# Designing a minibinder against the chaperone Skp

The target was Skp, a bacterial chaperone for outer membrane proteins. Its site combined strands, loops and helices, and the binder was a 65-residue miniprotein.

Target sequence: MKQLILLLALFCGTAFASHSQKYAYIDSDYILDNMPEYHDAKEQLDKFAERWQKEIQERYKQIKERKDEFLRVEAILPDEEREQRKKEIENMESEALEMQQLRFGVNGDLFAKRKELIEPIQDRVFEALKKVASNRNFAFVFDKANQSNLIFADPKYDISKMVMRELGITEQ

Starting binder: DDYEPVQMNGNGFIWRRSDIPLDVALDELEEVIEEMEEDGADEELIELAERLYEIIFEAYEEENQ

Backbone model:
């Protein structure tokens, strides 16, 4: 009888200890959209991109003007002058392409600036996520950002608002 | 109770506990997939969890070579 009661107590104890959702999800786009510093960082990044795009557009505008001028006078230029102007235009095109790659290419200035401005904000979200997930003992947390067709029936798995509260922000 | 990111084909991050062995993580992820199926979770979410299983399984096999 004592051993049967002890076995029942152990079995009941394990049933109650067998809690608990093992996963959760967040919408990181939703969390970031509610962070004022994210909007400020995006605005700064947009200003860098706009400035660099205007610099490149001005270079292509100058190239087009030089090409149009050359076409108007090409037939009457001495051979040496004709070749010199062709070379100048080719150099301008090469420089514009190089600038475009420097600014907007793979691992270029825009990529580096995005890391500088956005990555610290993402790190703050991650630190808040770790605290919430650890307190709830989740094994996995899924990020549903960029999952346009993801539909979820039970809001108990969405911890986005808990993460926002840990960050000290409120939904607008 | 630390968490680490697992990047899924450049489409965001899944955060898993870094302090549990990979074989335990595989067992828990099987339970998570079963829970998702019982709850009627979206097929896209289940597929994401299954792809995570593959990533963890490959890591587990490398540790056991």
């Amino acid at each position: 009888m004592k051993q049967l009661i002890l076995l029942l107590a152990l079995f009941c104890g394990t049933a109650f200890a067998s809690h608990s959702q093992k996963y959760a999800y967040i919408d990181s786009d939703y969390i970031l959209d509610n962070m004022p510093e994210y909007h400020d960082a995006k605005e700064q990044l947009d200003k860098f991109a706009e400035r660099w795009q205007k610099e490149i557009q001005e270079r292509y505008k100058q190239i087009k003007e030089r090409k149009d001028e050359f076409l108007r006078v090409e037939a009457i230029l001495p051979d040496e002058e004709r070749e010199q102007r062709k070379k100048e235009i080719e150099n301008m095109e090469s420089e514009a392409l190089e600038m475009q790659q420097l600014r907007f290419g793979v691992n270029g200035d825009l990529f580096a600036k995005r890391k500088e401005l956005i990555e610290p904000i993402q790190d703050r979200v991650f630190e808040a996520l770790k605290k919430v997930a650890s307190n709830r003992n989740f094994a996995f947390v899924f990020d549903k950002a960029n999952q346009s067709n993801l539909i979820f029936a039970d809001p108990k798995y969405d911890i986005s608002k808990m993460v926002m509260r840990e960050l000290g922000i409120t939904e607008q | 109770d630390d968490y680490e990111p697992v990047q899924m084909n450049g489409n965001g991050f899944i955060w898993r506990r870094s302090d549990i062995p990979l074989d335990v993580a595989l067992d828990e992820l099987e339970e998570v997939i079963e829970e998702m199926e019982e709850d009627g979770a979206d097929e896209e979410l289940i597929e994401l969890a299954e792809r995570l299983y593959e990533i963890i399984f490959e890591a587990y096999e490398e540790e056991n070579q």

The binder's second strand paired with the target backbone at Ala139, Val141 and Asp143, while its helices lay against the target's Tyr23, Phe140 and Phe142. All structures and outcomes here were computed, not measured in an experiment. Every replacement was made in the binder, on the current lead, which at first was the starting design.

## 1. Variant A25L/D39W

A25L/D39W made a far poorer predicted binder. Ala25 had grazed target Phe140, and Asp39 had hydrogen-bonded to target Tyr157. Both new residues were bulkier and may have crowded the interface, but the variant had no reliable placement to inspect.

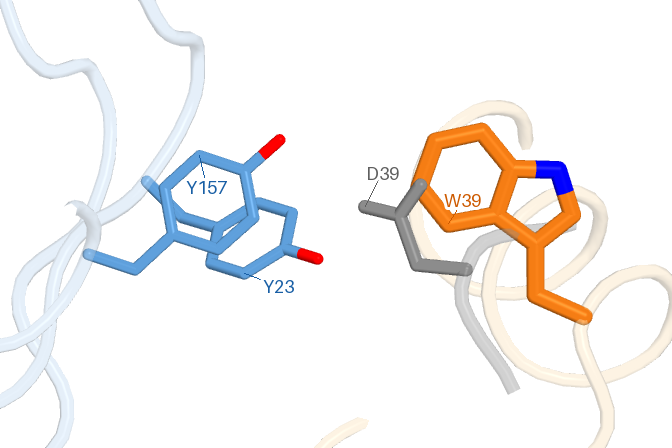
D39W near target Tyr23 and Tyr157, with the old side chain gray, the new one orange and target residues blue. Each close-up shows one of several predicted models, with close polar atoms joined by dashes; only those that persist from model to model count as bonds in the text.

## 2. Variant I14T/R16E

With I14T/R16E, predicted binding was weaker, and the binding mode became uncertain. Ile14 had packed against target Phe142 and Arg16 against target Phe140. Polar threonine and the shorter, acidic glutamate probably covered these rings less well.

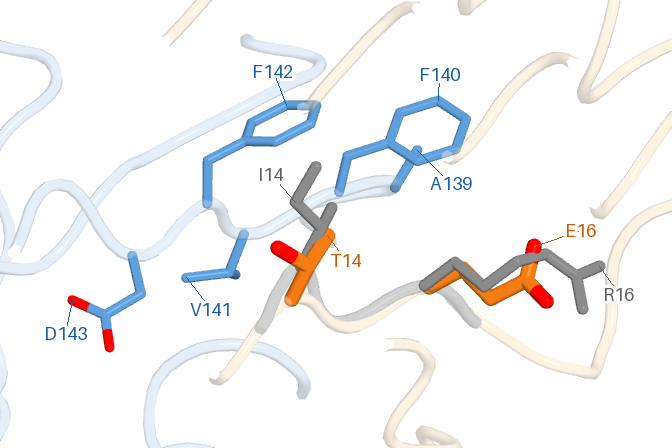
I14T and R16E beside target Ala139 to Asp143.

## 3. Variant E44K/A49Y

Predicted affinity fell sharply with E44K/A49Y. Glu44 had touched target Asn149 and hydrogen-bonded to the target backbone at Leu150, while Ala49 had rested on target Phe142. No dependable pose emerged, so either the charge reversal or the added ring could have been responsible.

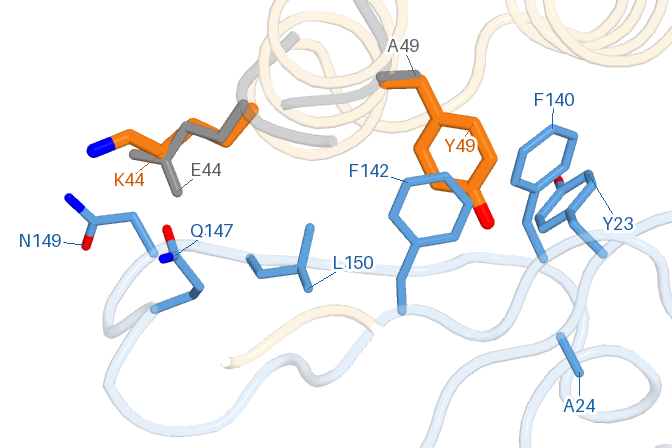
E44K and A49Y, overlaid on the earlier pose, near target Phe140, Phe142, Asn149 and Leu150.

## 4. Variant I14V/W15Y

I14V/W15Y gave much stronger predicted binding and became the current lead. Val14 kept isoleucine's contact with target Phe142 and also reached Phe140. Like tryptophan, Tyr15 packed against target Phe126, Leu129 and Val141 and paired with the Val141 backbone. The binder's Glu28 also gained target Ala139, and its Val32 gained Phe142. Smaller side chains of similar character may have seated the strand better, though their contributions were not separated.

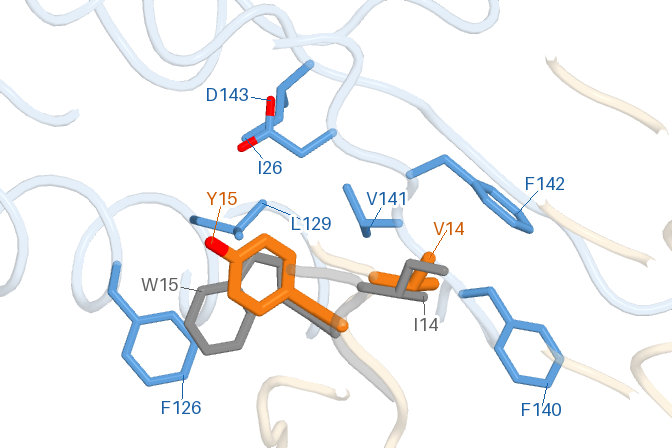
I14V and W15Y among target Phe126, Leu129, Val141 and Phe142.

## 5. Variant F13V/L29G

Predicted affinity rose with F13V/L29G, which was carried forward as the current lead. Val13 retained the backbone hydrogen bond to target Asp143, and valine generally suits strands. Gly29 gave up most of leucine's packing on target Phe140, which the binder's Ala49 now reached. Other contacts came and went, including the loss of target Phe142 by binder Val32 and Leu52, so no single interaction explained the gain.

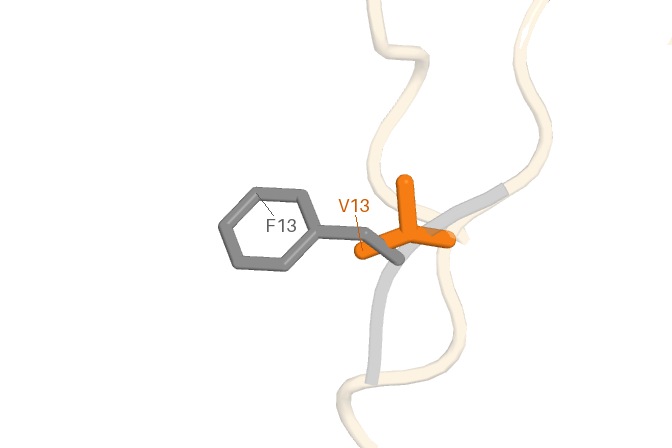
F13V, with no target residue close enough to draw.

## 6. Variant R17K/D39L

R17K/D39L left predicted affinity much lower. Arg17 had hydrogen-bonded to the target backbone at Asn137 and Phe138. Lysine still bonded to Asn137 and paired with Ala139, but lost Phe138. Leu39 touched target Tyr157 without aspartate's hydrogen bond. Both losses may have mattered, and retaining the positive charge did not rescue the pair.

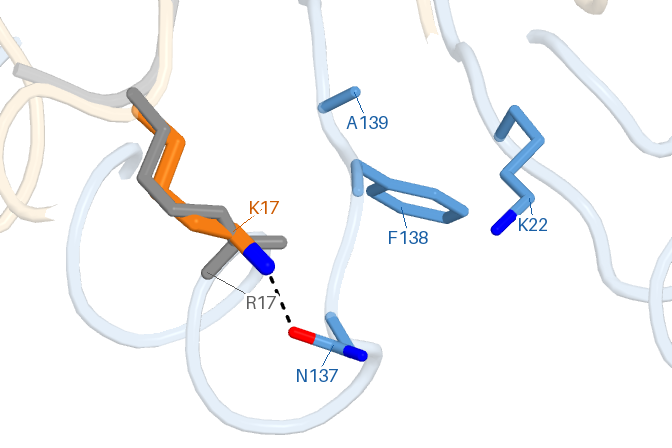
R17K near target Lys22, Asn137, Phe138 and Ala139.

## 7. Variant V13T/E54D

Predicted binding was essentially unchanged by V13T/E54D, and the current lead stayed. Thr13 kept the bond to target Asp143, which ran through the backbone and needed no particular side chain. Position 54 had no lasting target contact with either acid.

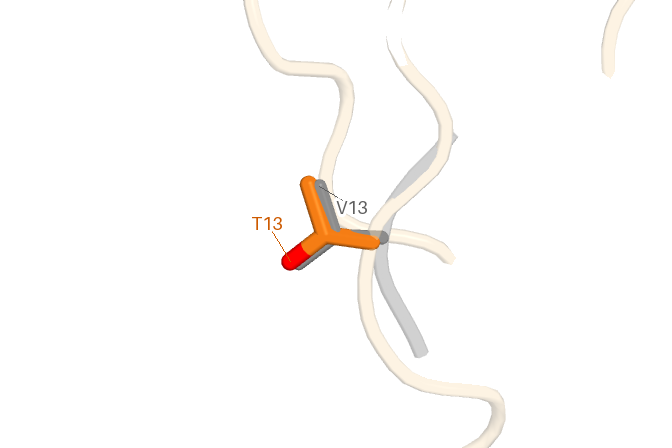
V13T, with no target residue within drawing distance.

## 8. Variant D42V/L48I

D42V/L48I was about as good a predicted binder as the current lead, which was retained. Val42 lost aspartate's contact with target Ile151, while Ile48 preserved hydrophobic packing on target Phe142. A new salt bridge from binder Asp39 to target Lys156 brought no net benefit.

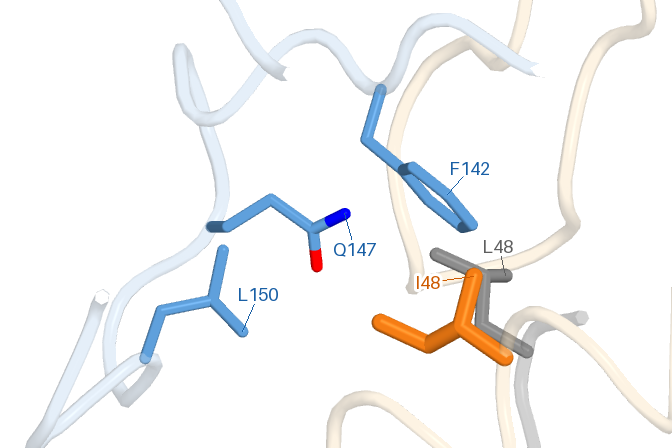
L48I near target Phe142, Gln147 and Leu150.

## 9. Variant E31S/L52R

For E31S/L52R, predicted binding was far weaker. Ser31 lost only a glancing contact with target Lys22. Leu52 had packed on target Phe140, but arginine scarcely reached it, and binder Ala49 lost that ring too. Placing a charge in this hydrophobic cluster was the likelier cause.

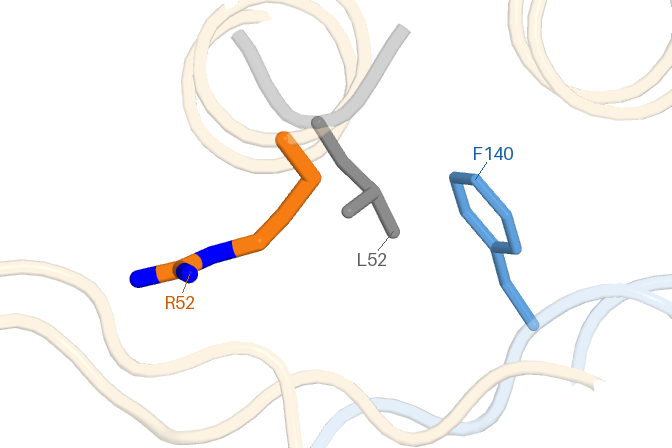
L52R beside target Phe140.

## 10. Variant R16F/L45M

R16F/L45M lowered predicted affinity. Phe16 packed on target Phe140 as arginine had, and Met45 added target Leu150 to leucine's contacts with Phe142 and Phe152. The binder's Glu28 lost target Ala139, but the contacts offered no clear explanation.

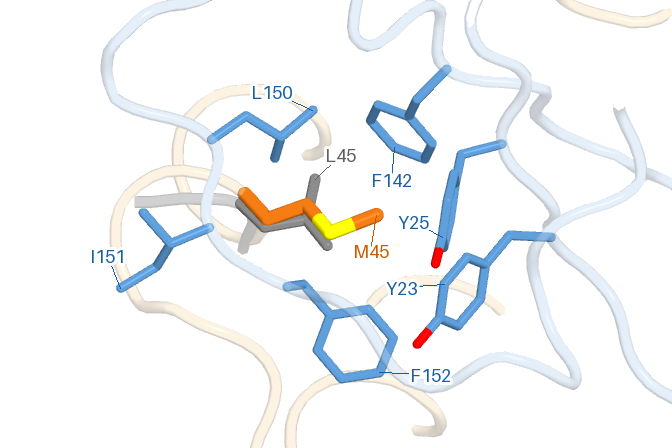
L45M near target Phe142, Leu150 and Phe152.

## 11. Variant E37I/L45M

E37I/L45M also produced a poorer predicted binder. Position 37 stayed clear of the target. Met45 kept target Phe142 and traded Phe152 for Tyr23, Tyr25 and Leu150, while binder Glu35 lost its hold on target Tyr157. Both Met45 variants had declined, suggesting that branched leucine fitted better than flexible methionine, although L45M was never tested alone.

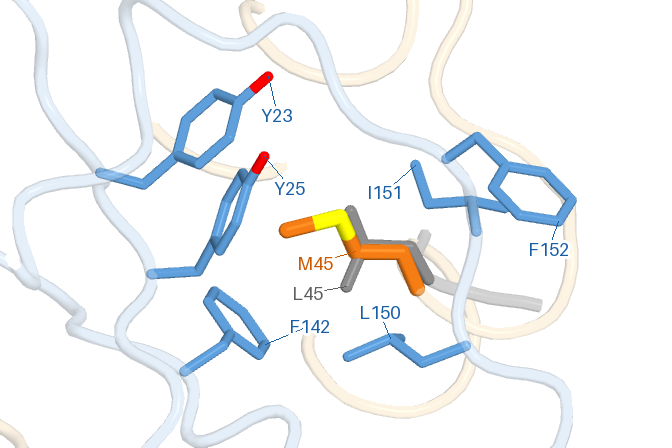
L45M among target Tyr23, Tyr25, Phe142, Leu150 and Phe152.

## 12. Variant E28I/A49F

Predicted affinity dropped steeply with E28I/A49F, and the complex could not be modelled reliably. Glu28 had touched target Ala139, and Ala49 had sat against target Phe140 and Phe142. Together with the A49Y variant, this suggested too little room for a ring at position 49, though each had a companion replacement.

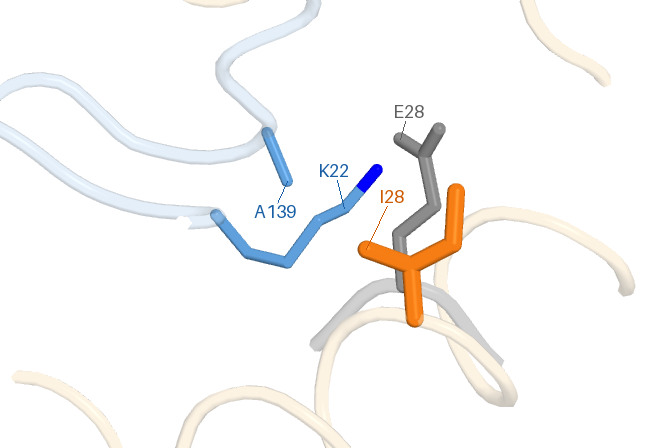
E28I, superimposed on the earlier pose, near target Lys22 and Ala139.

## 13. Variant E4D/R16F

E4D/R16F was a much poorer predicted binder. Asp4 only brushed target Phe126, as glutamate had, and Phe16 remained on target Phe140. However, the binder shifted, and its Tyr3 lost target Ala133 and Ser134. Every variant replacing Arg16 had declined, hinting that contact with Phe140 was not all that arginine supplied.

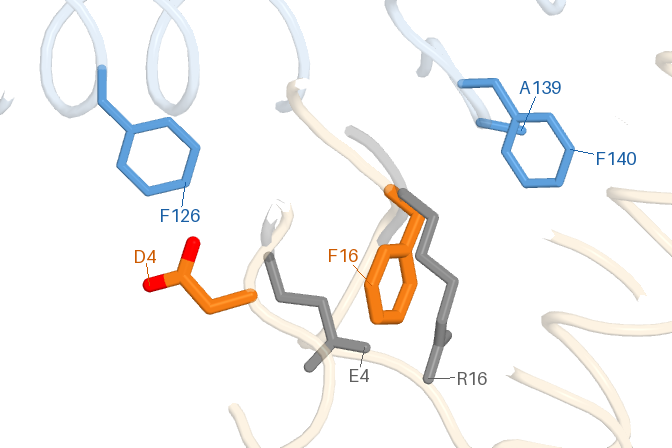
E4D and R16F with target Phe126, Ala139 and Phe140.

## 14. Variant G10A/R17H

With G10A/R17H, predicted affinity was far lower. Ala10 lost glycine's faint contact with target Asn146 and may have constrained the binder's loop. His17 still paired with target Ala139, but lacked arginine's bonds to the Asn137 and Phe138 backbone. As with lysine, the likely deficit was arginine's long reach and ability to donate several hydrogen bonds.

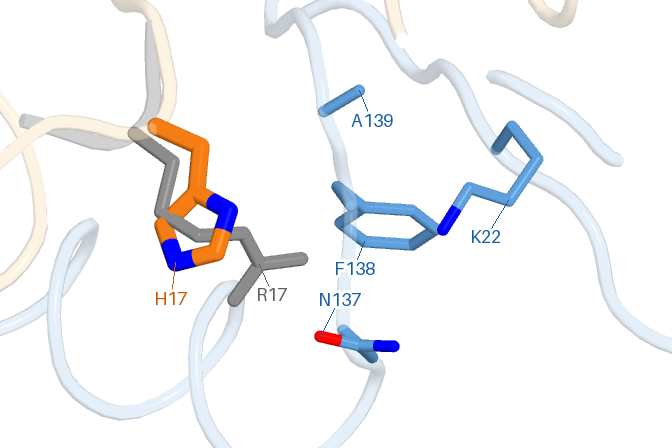
R17H near target Asn137, Phe138 and Ala139.

## 15. Variant E31K/E44N

Predicted binding weakened with E31K/E44N. Glu44 had only skimmed target Asn149 and Leu150, whereas Asn44 hydrogen-bonded to the Asn149 backbone and packed on Leu150. Lys31 lost the light contact with target Lys22. Removing an acid near that lysine, as E31S also did, may have outweighed the new contacts.

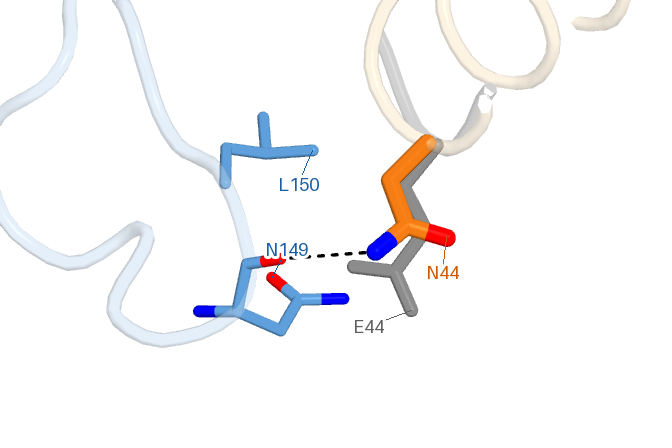
E44N beside target Asn149 and Leu150.

## 16. Variant P5N/E34A

P5N/E34A brought lower predicted affinity. Asn5 lost proline's marginal contact with target Phe126, and position 34 had no persistent target contact before or after. These small changes did not explain the decline, though losing proline's rigidity might have contributed.

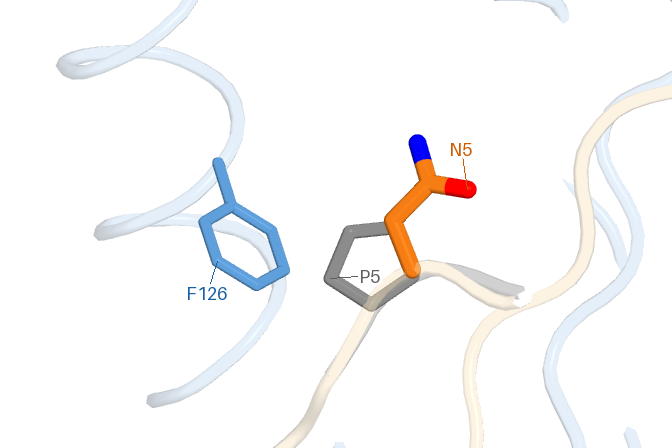
P5N near target Phe126.

## 17. Variant E34Q/E38D

Predicted affinity held level with E34Q/E38D, so the current lead remained. Neither helix position contacted the target consistently before or after, which probably left room for these conservative polar replacements.

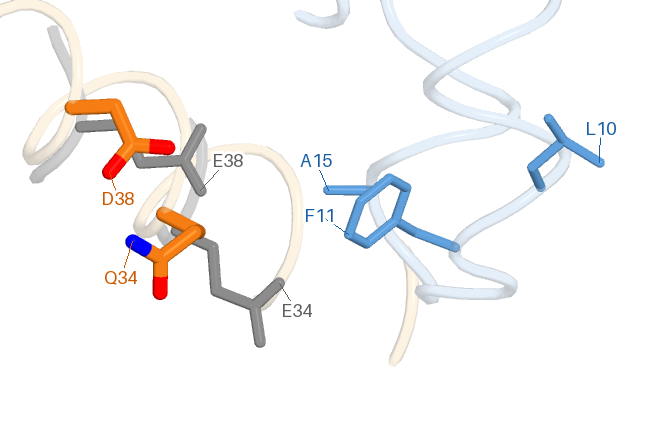
E34Q and E38D, shown with target Leu10, Phe11 and Ala15.

## The final design and what the target wanted

The best design was variant 5, carrying F13V/I14V/W15Y/L29G. It had a confidently modelled interface and was a far better predicted binder than the starting design.

Final binder: DDYEPVQMNGNGVVYRRSDIPLDVALDEGEEVIEEMEEDGADEELIELAERLYEIIFEAYEEENQ

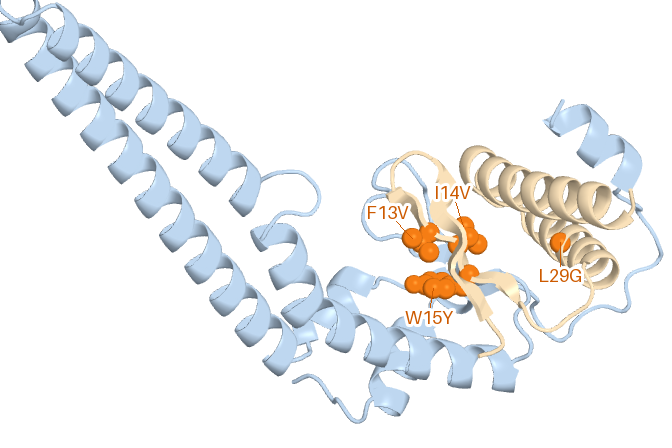
The whole final complex, with the target pale blue, the binder pale orange and side chains differing from the start as orange spheres.

The predictions favored a binder strand paired with target Ala139, Val141 and Asp143. Along it, position 13 accepted valine or threonine, position 14 suited a small hydrophobic residue, and Tyr15 supplied a ring against target Phe126 and Leu129. Arginine was preferred at 16, over target Phe140, and at 17, where it bonded to the target's Asn137 and Phe138 backbone. The binder's Tyr3, never varied, lay against the neighboring target helix.

On the binder's helices, the predictions favored aliphatic cover for target Phe140 and Phe142: Leu45, leucine or isoleucine at 48, a small Ala49 and Leu52. Binder Val32 and Met36 covered target Tyr23, while Glu35 and Asp39 offered hydrogen bonds to target Tyr157.

Weaker predicted binding accompanied rings at 49, a charge at 52, methionine at 45, hydrophobic residues at 39 and the loss of either strand arginine. Because replacements always came in pairs, these preferences remained inferences, best supported where different variants at one position agreed.